The starting design is a 94-residue helical minibinder that lays its second, third and fourth helices against a ubiquitin-like domain-containing protein from Lactobacillaceae. All structures and outcomes here are computed, not measured.

Target: MIVEERWIRLELIYQKQSLDLKIRRQMTVAQLDQRLKPLLRQQFGIQTAFQLRLWQRSQKFEGSIGDLAIGDGERLIVELVAN

Starting design: SELAEKVLRVIEEAFRRYGKLPEDEFLDIVAEKLREVGLSEDDAFEAILIVWYYSQRRRRAGRRGGEEEERLRREFLSLIEAFLKEAEEEERAA

A model of the two together, with the target as the first chain:
């Protein structure tokens, strides 16, 4: 099945702040979004909807993280969802 | 909550006993211990977000003194409680 390590180190960026993450490769983006809510509220004060985008890449950050072509040190941008 | 306190104790014990292991091995052990106290497999693996966050904050603060450590511990407990609440809501929606 999966031959690589189970954990991926990512960097989450919001404005001028950053947060290091270690996530399971098999996690989906939907699961990550849900589980990040308490952490982003406490660390960045975000209480509204948000989405994650890969930094300086047009590839959509969706589906299973293990199926994306990303490795350790990849950067994610937190964007607040208007409305 | 009693589960959040138990989770915190498990994580603190894991840092004491296994904190010098390579980080991926340490995280695997923590996830296993969390399942043993009652978290589902998914919850245990997803809780690693919090464990990793806490370890980074502890490393930055751990040389400074007990008051900062106690503040981080209370912050971490609050975060665990929020995480468990989100997990319960997700299960009901499913």

The binder's second helix meets target Trp7, Arg9 and Lys22. Its third crosses the target strand carrying Leu21 and reaches the helical surface around Leu32, Arg35 and Leu39, while its fourth runs past target Pro38 and Gln42. Below, mutated residues are always the binder's, and the partners they touch are the target's.

Round 1 is Lys6Arg, in the first helix, where the lysine has no steady partner. The mutation is likely neutral for binding. Arginine finds no partner either, so the interface probably never sees the change.

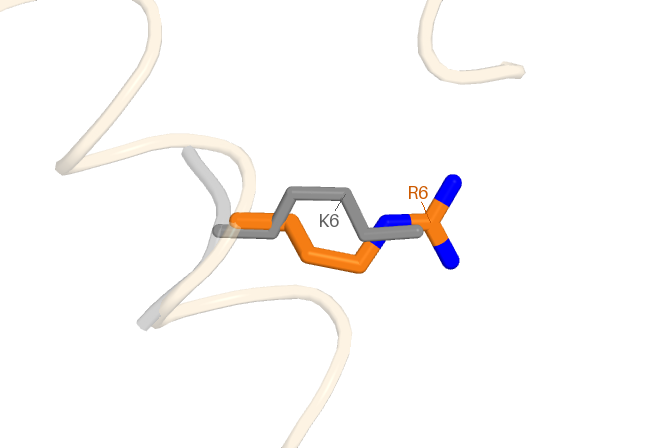
Lys6Arg, with no target residue near enough to draw; close-ups show old side chains in gray, new ones in orange and target residues in blue. Throughout, dashed lines are the polar contacts of just the one model drawn; the description keeps to bonds found in a majority of the models.

Consider Leu49Val for round 2. This third-helix leucine rests against target Leu32 and Arg35. Predicted affinity is neither raised nor lowered. Valine only grazes the patch around Leu21, Leu32 and Leu39, but staying hydrophobic may be enough.

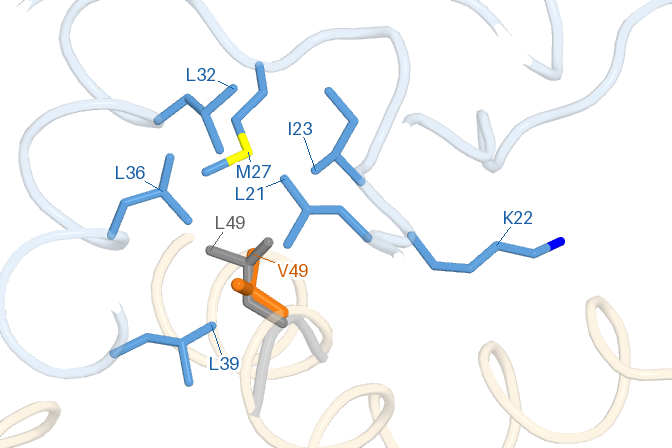
Leu49Val with target Leu21, Leu32, Leu36 and Leu39.

Round 3, Leu79Met, changes a fourth-helix residue that lies against target Pro38, Leu39 and Gln42. The model says the interface holds steady. Methionine keeps only Leu39, yet a flexible hydrophobic chain seems an adequate substitute.

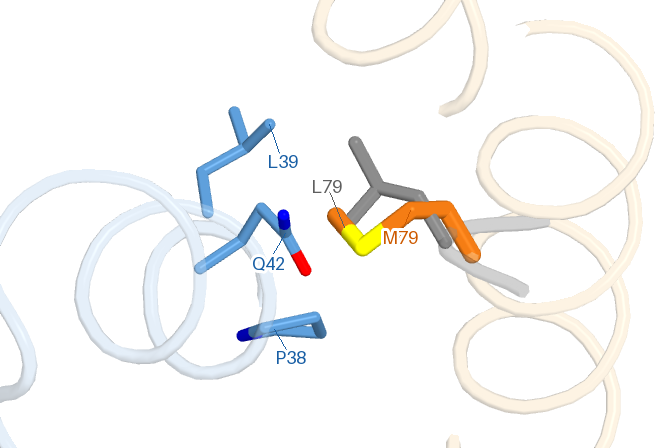
Leu79Met with target Pro38, Leu39 and Gln42.

In round 4, Asp42Ser replaces a third-helix aspartate with no lasting target contact. All told, the variant is expected to bind no differently. Serine just brushes Gln31, apparently adding little.

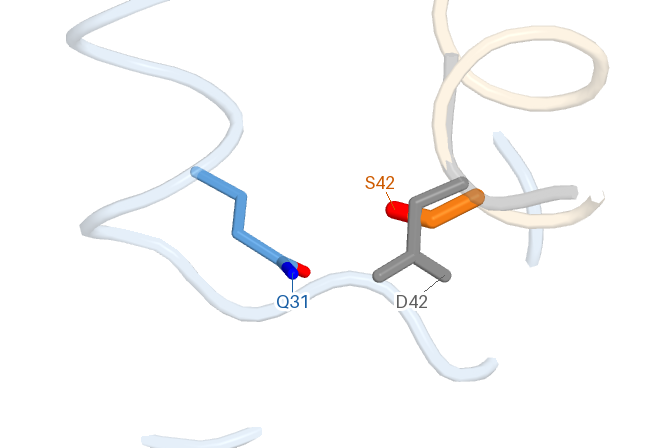
Asp42Ser with target Gln31.

Round 5 is Glu46Val. This third-helix glutamate touches target Met27, hydrogen-bonds to Gln31 and forms a salt bridge with Arg35. The mutation is likely neutral for binding. Valine merely leans on Arg35, suggesting that the glutamate's polar contacts bring little net benefit.

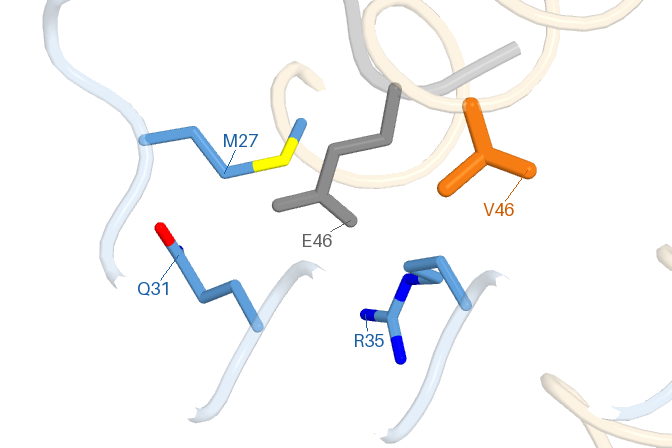
Glu46Val with target Met27, Gln31 and Arg35.

Round 6 combines Leu27Phe/Asp28Glu/Phe83Leu. In the second helix, Leu27 touches target Trp7 and Lys22, and Asp28 bonds to Arg6 and Trp7; in the fourth, Phe83 lies against Arg35. Predicted affinity falls relative to the working design. The first two positions keep their partners, Leu83 shifts to Pro38, and binder Glu46 and Glu75 lose hydrogen bonds. No single mutation can be blamed.

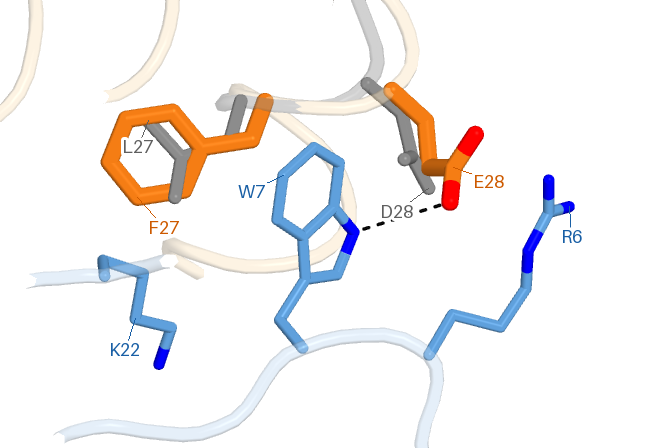
Leu27Phe and Asp28Glu with target Arg6, Trp7 and Lys22.

Round 7, Glu46Ser, returns to the glutamate that touches target Met27, Gln31 and Arg35. The model says the interface is greatly strengthened, and this becomes the working design. Serine retains only the contact with Arg35, while binder Asp28 gains a salt bridge to target Arg24. That bridge also appeared in neutral rounds, so it is a poor explanation. Since valine brought no gain, the site may prefer something both small and polar.

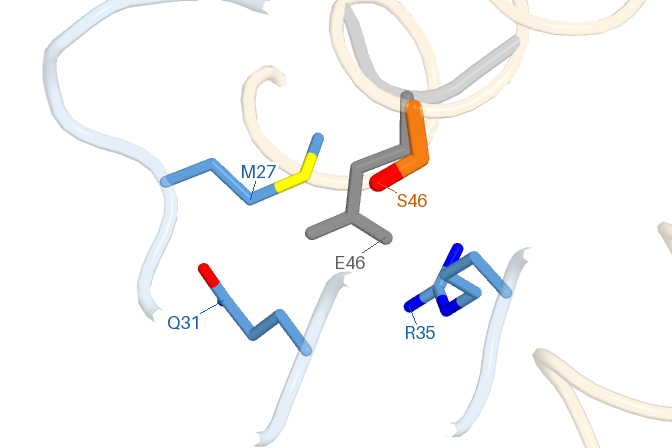
Glu46Ser with target Met27, Gln31 and Arg35.

In round 8, Asp43Asn alters a third-helix salt bridge to target Arg35. The variant is expected to bind about as well as the working design. Asparagine hydrogen-bonds to the same arginine, so the charge seems dispensable.

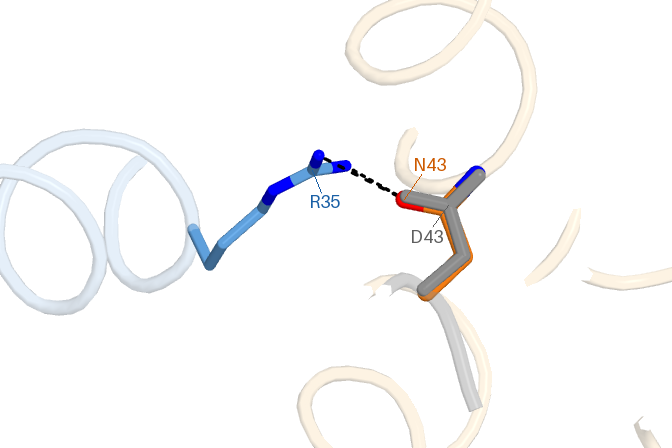
Asp43Asn with target Arg35.

Round 9 is Asp24Ala/Asp43Glu/Trp52Lys. Asp24 touches target Trp7 and pairs with Lys22, though near the like charge of Glu5. Asp43 pairs with Arg35, and third-helix Trp52 covers Leu21 and Lys22. The combination is likely very detrimental to binding. Both salt bridges vanish, and Lys52 settles against Asp20 instead. Trading an aromatic ring for a positive charge near target Arg9 and Lys22 could be costly, but that effect is not isolated.

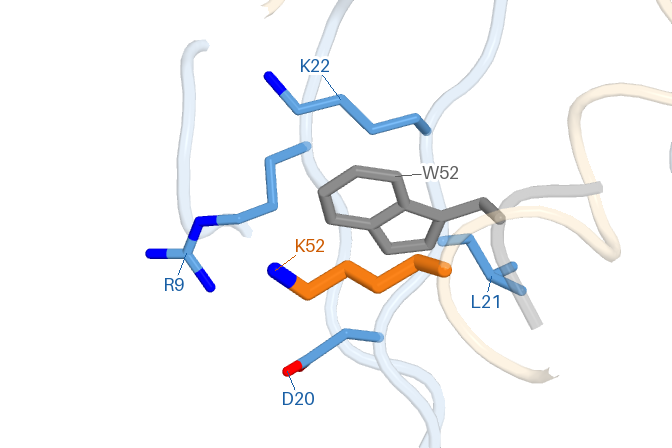
Trp52Lys with target Arg9, Asp20, Leu21 and Lys22.

Consider Ala87Tyr for round 10, at a fourth-helix alanine that only skims target Arg35. Predicted affinity is lowered. Tyrosine makes no more contact than alanine; its ring may fit poorly, but the contacts do not explain the loss.

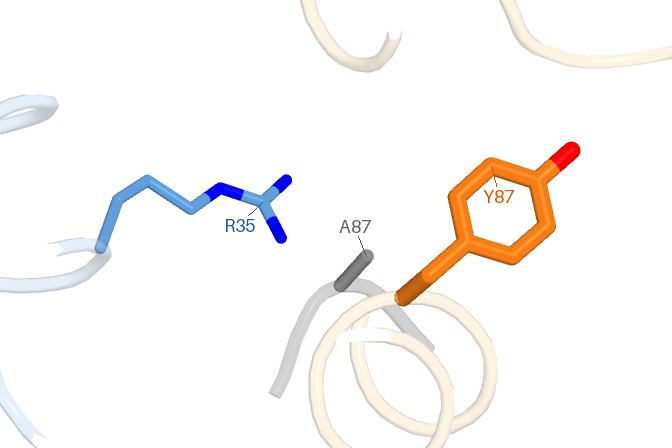
Ala87Tyr with target Arg35.

Round 11 brings Leu49Ser/Glu75Leu/Glu86Leu. Leu49 now sits against target Leu32, Arg35 and Leu36; in the fourth helix, Glu75 grazes Gln42 and Glu86 touches Pro38. The model says the interface is severely weakened. The new leucines rest on Gln42 and Pro38, but Ser49 only brushes Leu21 and Lys22. Since valine was tolerated there, losing hydrophobic character is a plausible cause, though the other mutations may contribute.

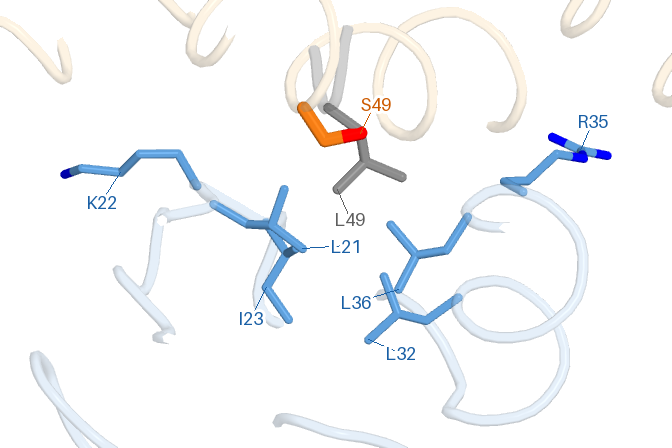
Leu49Ser with target Leu21, Lys22, Leu32, Arg35 and Leu36.

In round 12, Phe45Tyr adds a hydroxyl to a third-helix ring lying against target Trp7 and Arg24. All told, predicted binding is no different. Tyrosine keeps both partners, reaches Gln26 and hydrogen-bonds to Arg24, perhaps only replacing bonds to water.

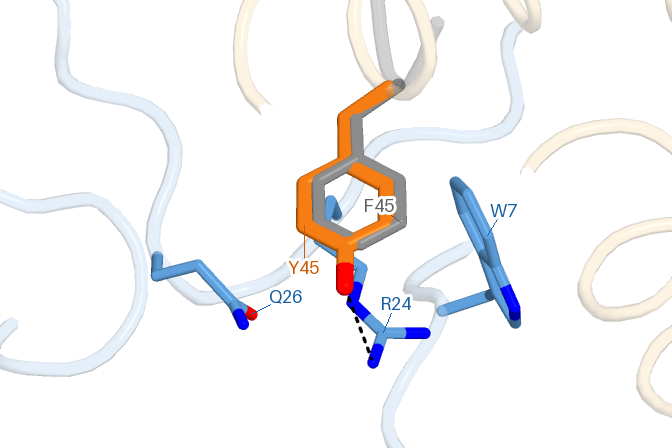
Phe45Tyr with target Trp7, Arg24 and Gln26.

Round 13 is Tyr53Met. This third-helix tyrosine touches target Leu19 and Leu39 and hydrogen-bonds to Gln43. The mutation is likely detrimental to binding. Methionine reaches the same residues without the hydrogen bond, and binder Ala82 leaves target Pro38. A long, flexible chain may seat the binder less well.

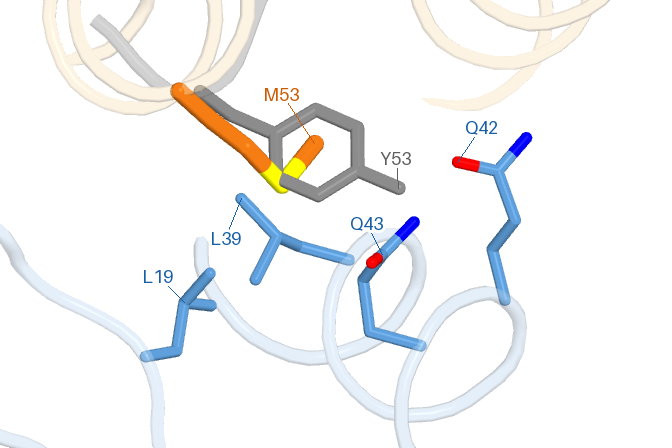
Tyr53Met with target Leu19, Leu39, Gln42 and Gln43.

Round 14, Glu90Asp, shortens a fourth-helix acid that touches target Gln34 and pairs with Arg35. Computed affinity neither rises nor falls. Aspartate keeps both interactions, so either length seems to serve.

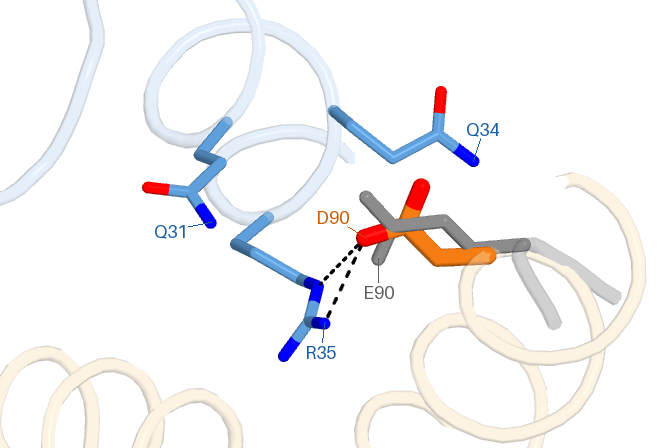
Glu90Asp with target Gln31, Gln34 and Arg35.

Round 15 is Tyr53Pro, again replacing the ring that meets target Leu19, Leu39 and Gln43. The model says the interface is strengthened, and the mutation joins the working design. Proline itself makes only glancing contact, but binder Leu49, Ile50 and Trp52 gain contacts with target Met27, Leu39 and Asp20, respectively. Proline usually disturbs helices; here its compactness or a backbone bend may let its neighbors settle closer, more effectively than with methionine.

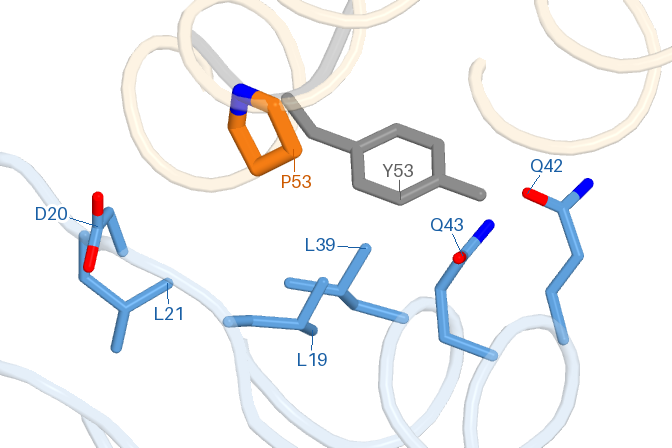
Tyr53Pro with target Leu19, Asp20, Leu21, Leu39, Gln42 and Gln43.

Round 16 combines Phe45Asn/Trp52Phe/Ala87Leu. Phe45 touches target Trp7 and Arg24, Trp52 spans Asp20 to Lys22, and Ala87 skims Arg35. All told, the variant is predicted to bind more strongly and becomes the working design. Asn45 keeps its partners and hydrogen-bonds to Arg24, Phe52 adds Arg9, and Leu87 rests on Arg35 as tyrosine did not. Binder Asp42 also engages target Gln31 and Arg35. The fit looks closer, but credit belongs to the set.

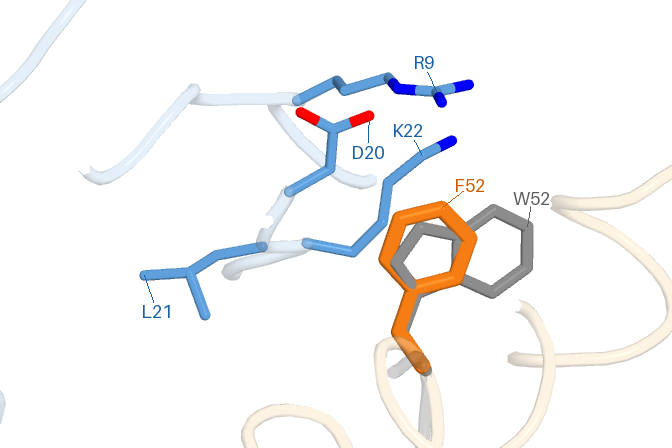
Trp52Phe with target Arg9, Asp20, Leu21 and Lys22.

In round 17, Arg57Lys changes a third-helix residue that grazes target Gln42 and Gln43. It is likely neutral for binding. Lysine hydrogen-bonds to Gln43, probably too peripheral a contact to matter.

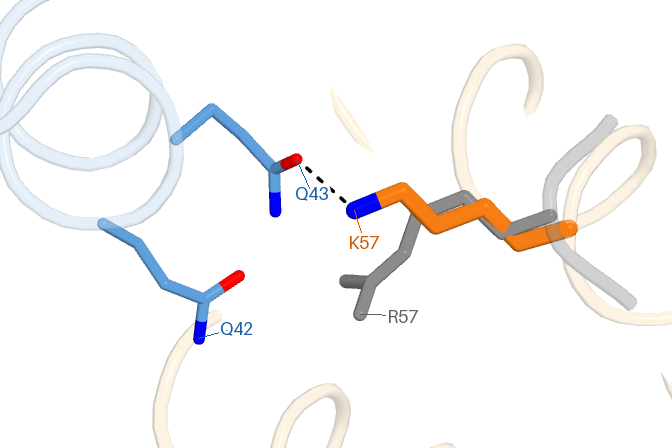
Arg57Lys with target Gln42 and Gln43.

Consider Leu79Phe for round 18, where leucine still lies against target Pro38, Leu39 and Gln42. Predicted affinity drops. Phenylalanine retains only Gln42, and binder Asp42, Leu49 and Glu75 also lose contacts. Unlike methionine, the rigid ring may be unable to fit against Leu39.

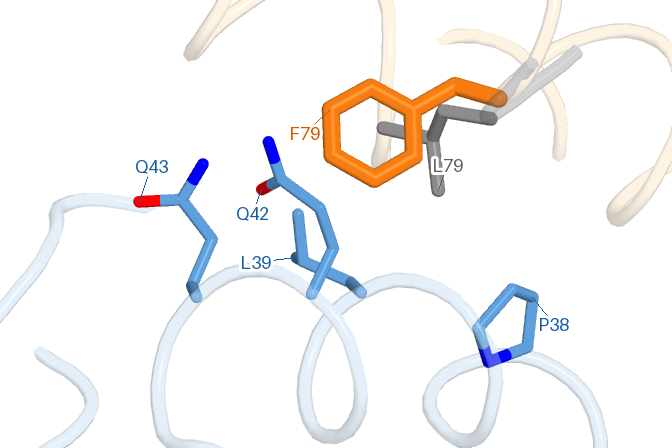
Leu79Phe with target Pro38, Leu39, Gln42 and Gln43.

Round 19 is Asp42Glu/Asp43Tyr/Glu75Arg. Asp42 bonds to target Gln31 and Arg35, Asp43 pairs with Arg35, and Glu75's backbone hydrogen-bonds to Gln42. The model says the interface is about as strong as before. Glu42 preserves its bonds, Tyr43 gives up the salt bridge, and Arg75 engages Gln42 more fully. The changes may offset one another or each matter little.

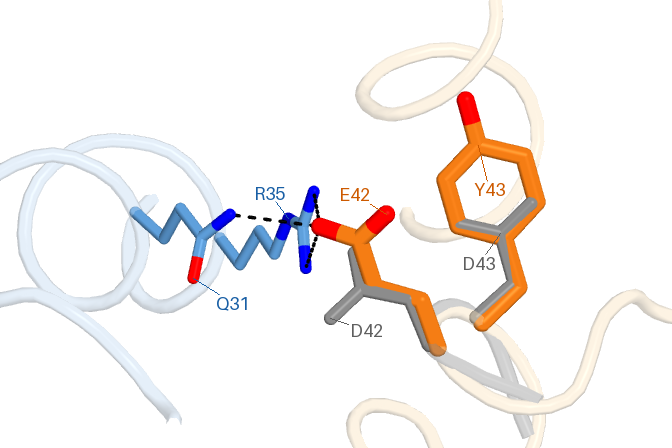
Asp42Glu and Asp43Tyr with target Gln31 and Arg35.

The best design overall is the one from round 16, carrying Phe45Asn/Glu46Ser/Trp52Phe/Tyr53Pro/Ala87Leu. It is predicted to bind far better than the starting design, with a confidently modelled interface.

Final design: SELAEKVLRVIEEAFRRYGKLPEDEFLDIVAEKLREVGLSEDDANSAILIVFPYSQRRRRAGRRGGEEEERLRREFLSLIEAFLKELEEEERAA

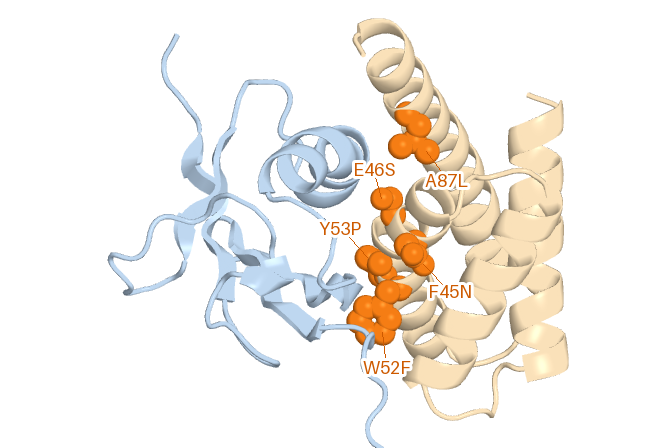
The final complex, with the target pale blue, the binder pale orange and side chains that differ from the start as orange spheres.

For this target, the predictions favor a hydrophobic center of modest side chains. Binder position 49 suits leucine, or valine, facing target Leu21, Leu32 and Leu36. Position 79 suits leucine or methionine against target Leu39, and position 52 appears to want an aromatic ring over target Leu21 and Lys22. The clearest single gains come from serine at binder position 46, beside target Arg35, and proline at 53, beside target Leu39. Asn45, Phe52 and Leu87 are supported only as a group.

Around this center, binder Asp24, Leu27, Asn45 and Ile48 enclose target Trp7, and acids face the target's positive charges: Glu23 at Arg9 and Lys22, Asp28 at Arg24, and Asp42, Asp43 and Glu90 at Arg35. Extra peripheral hydrogen bonds alone bring no predicted gain. The substitutions to avoid are large rings at binder positions 79 and 87, methionine at 53 and, less certainly because they came with other mutations, serine at 49 and lysine at 52.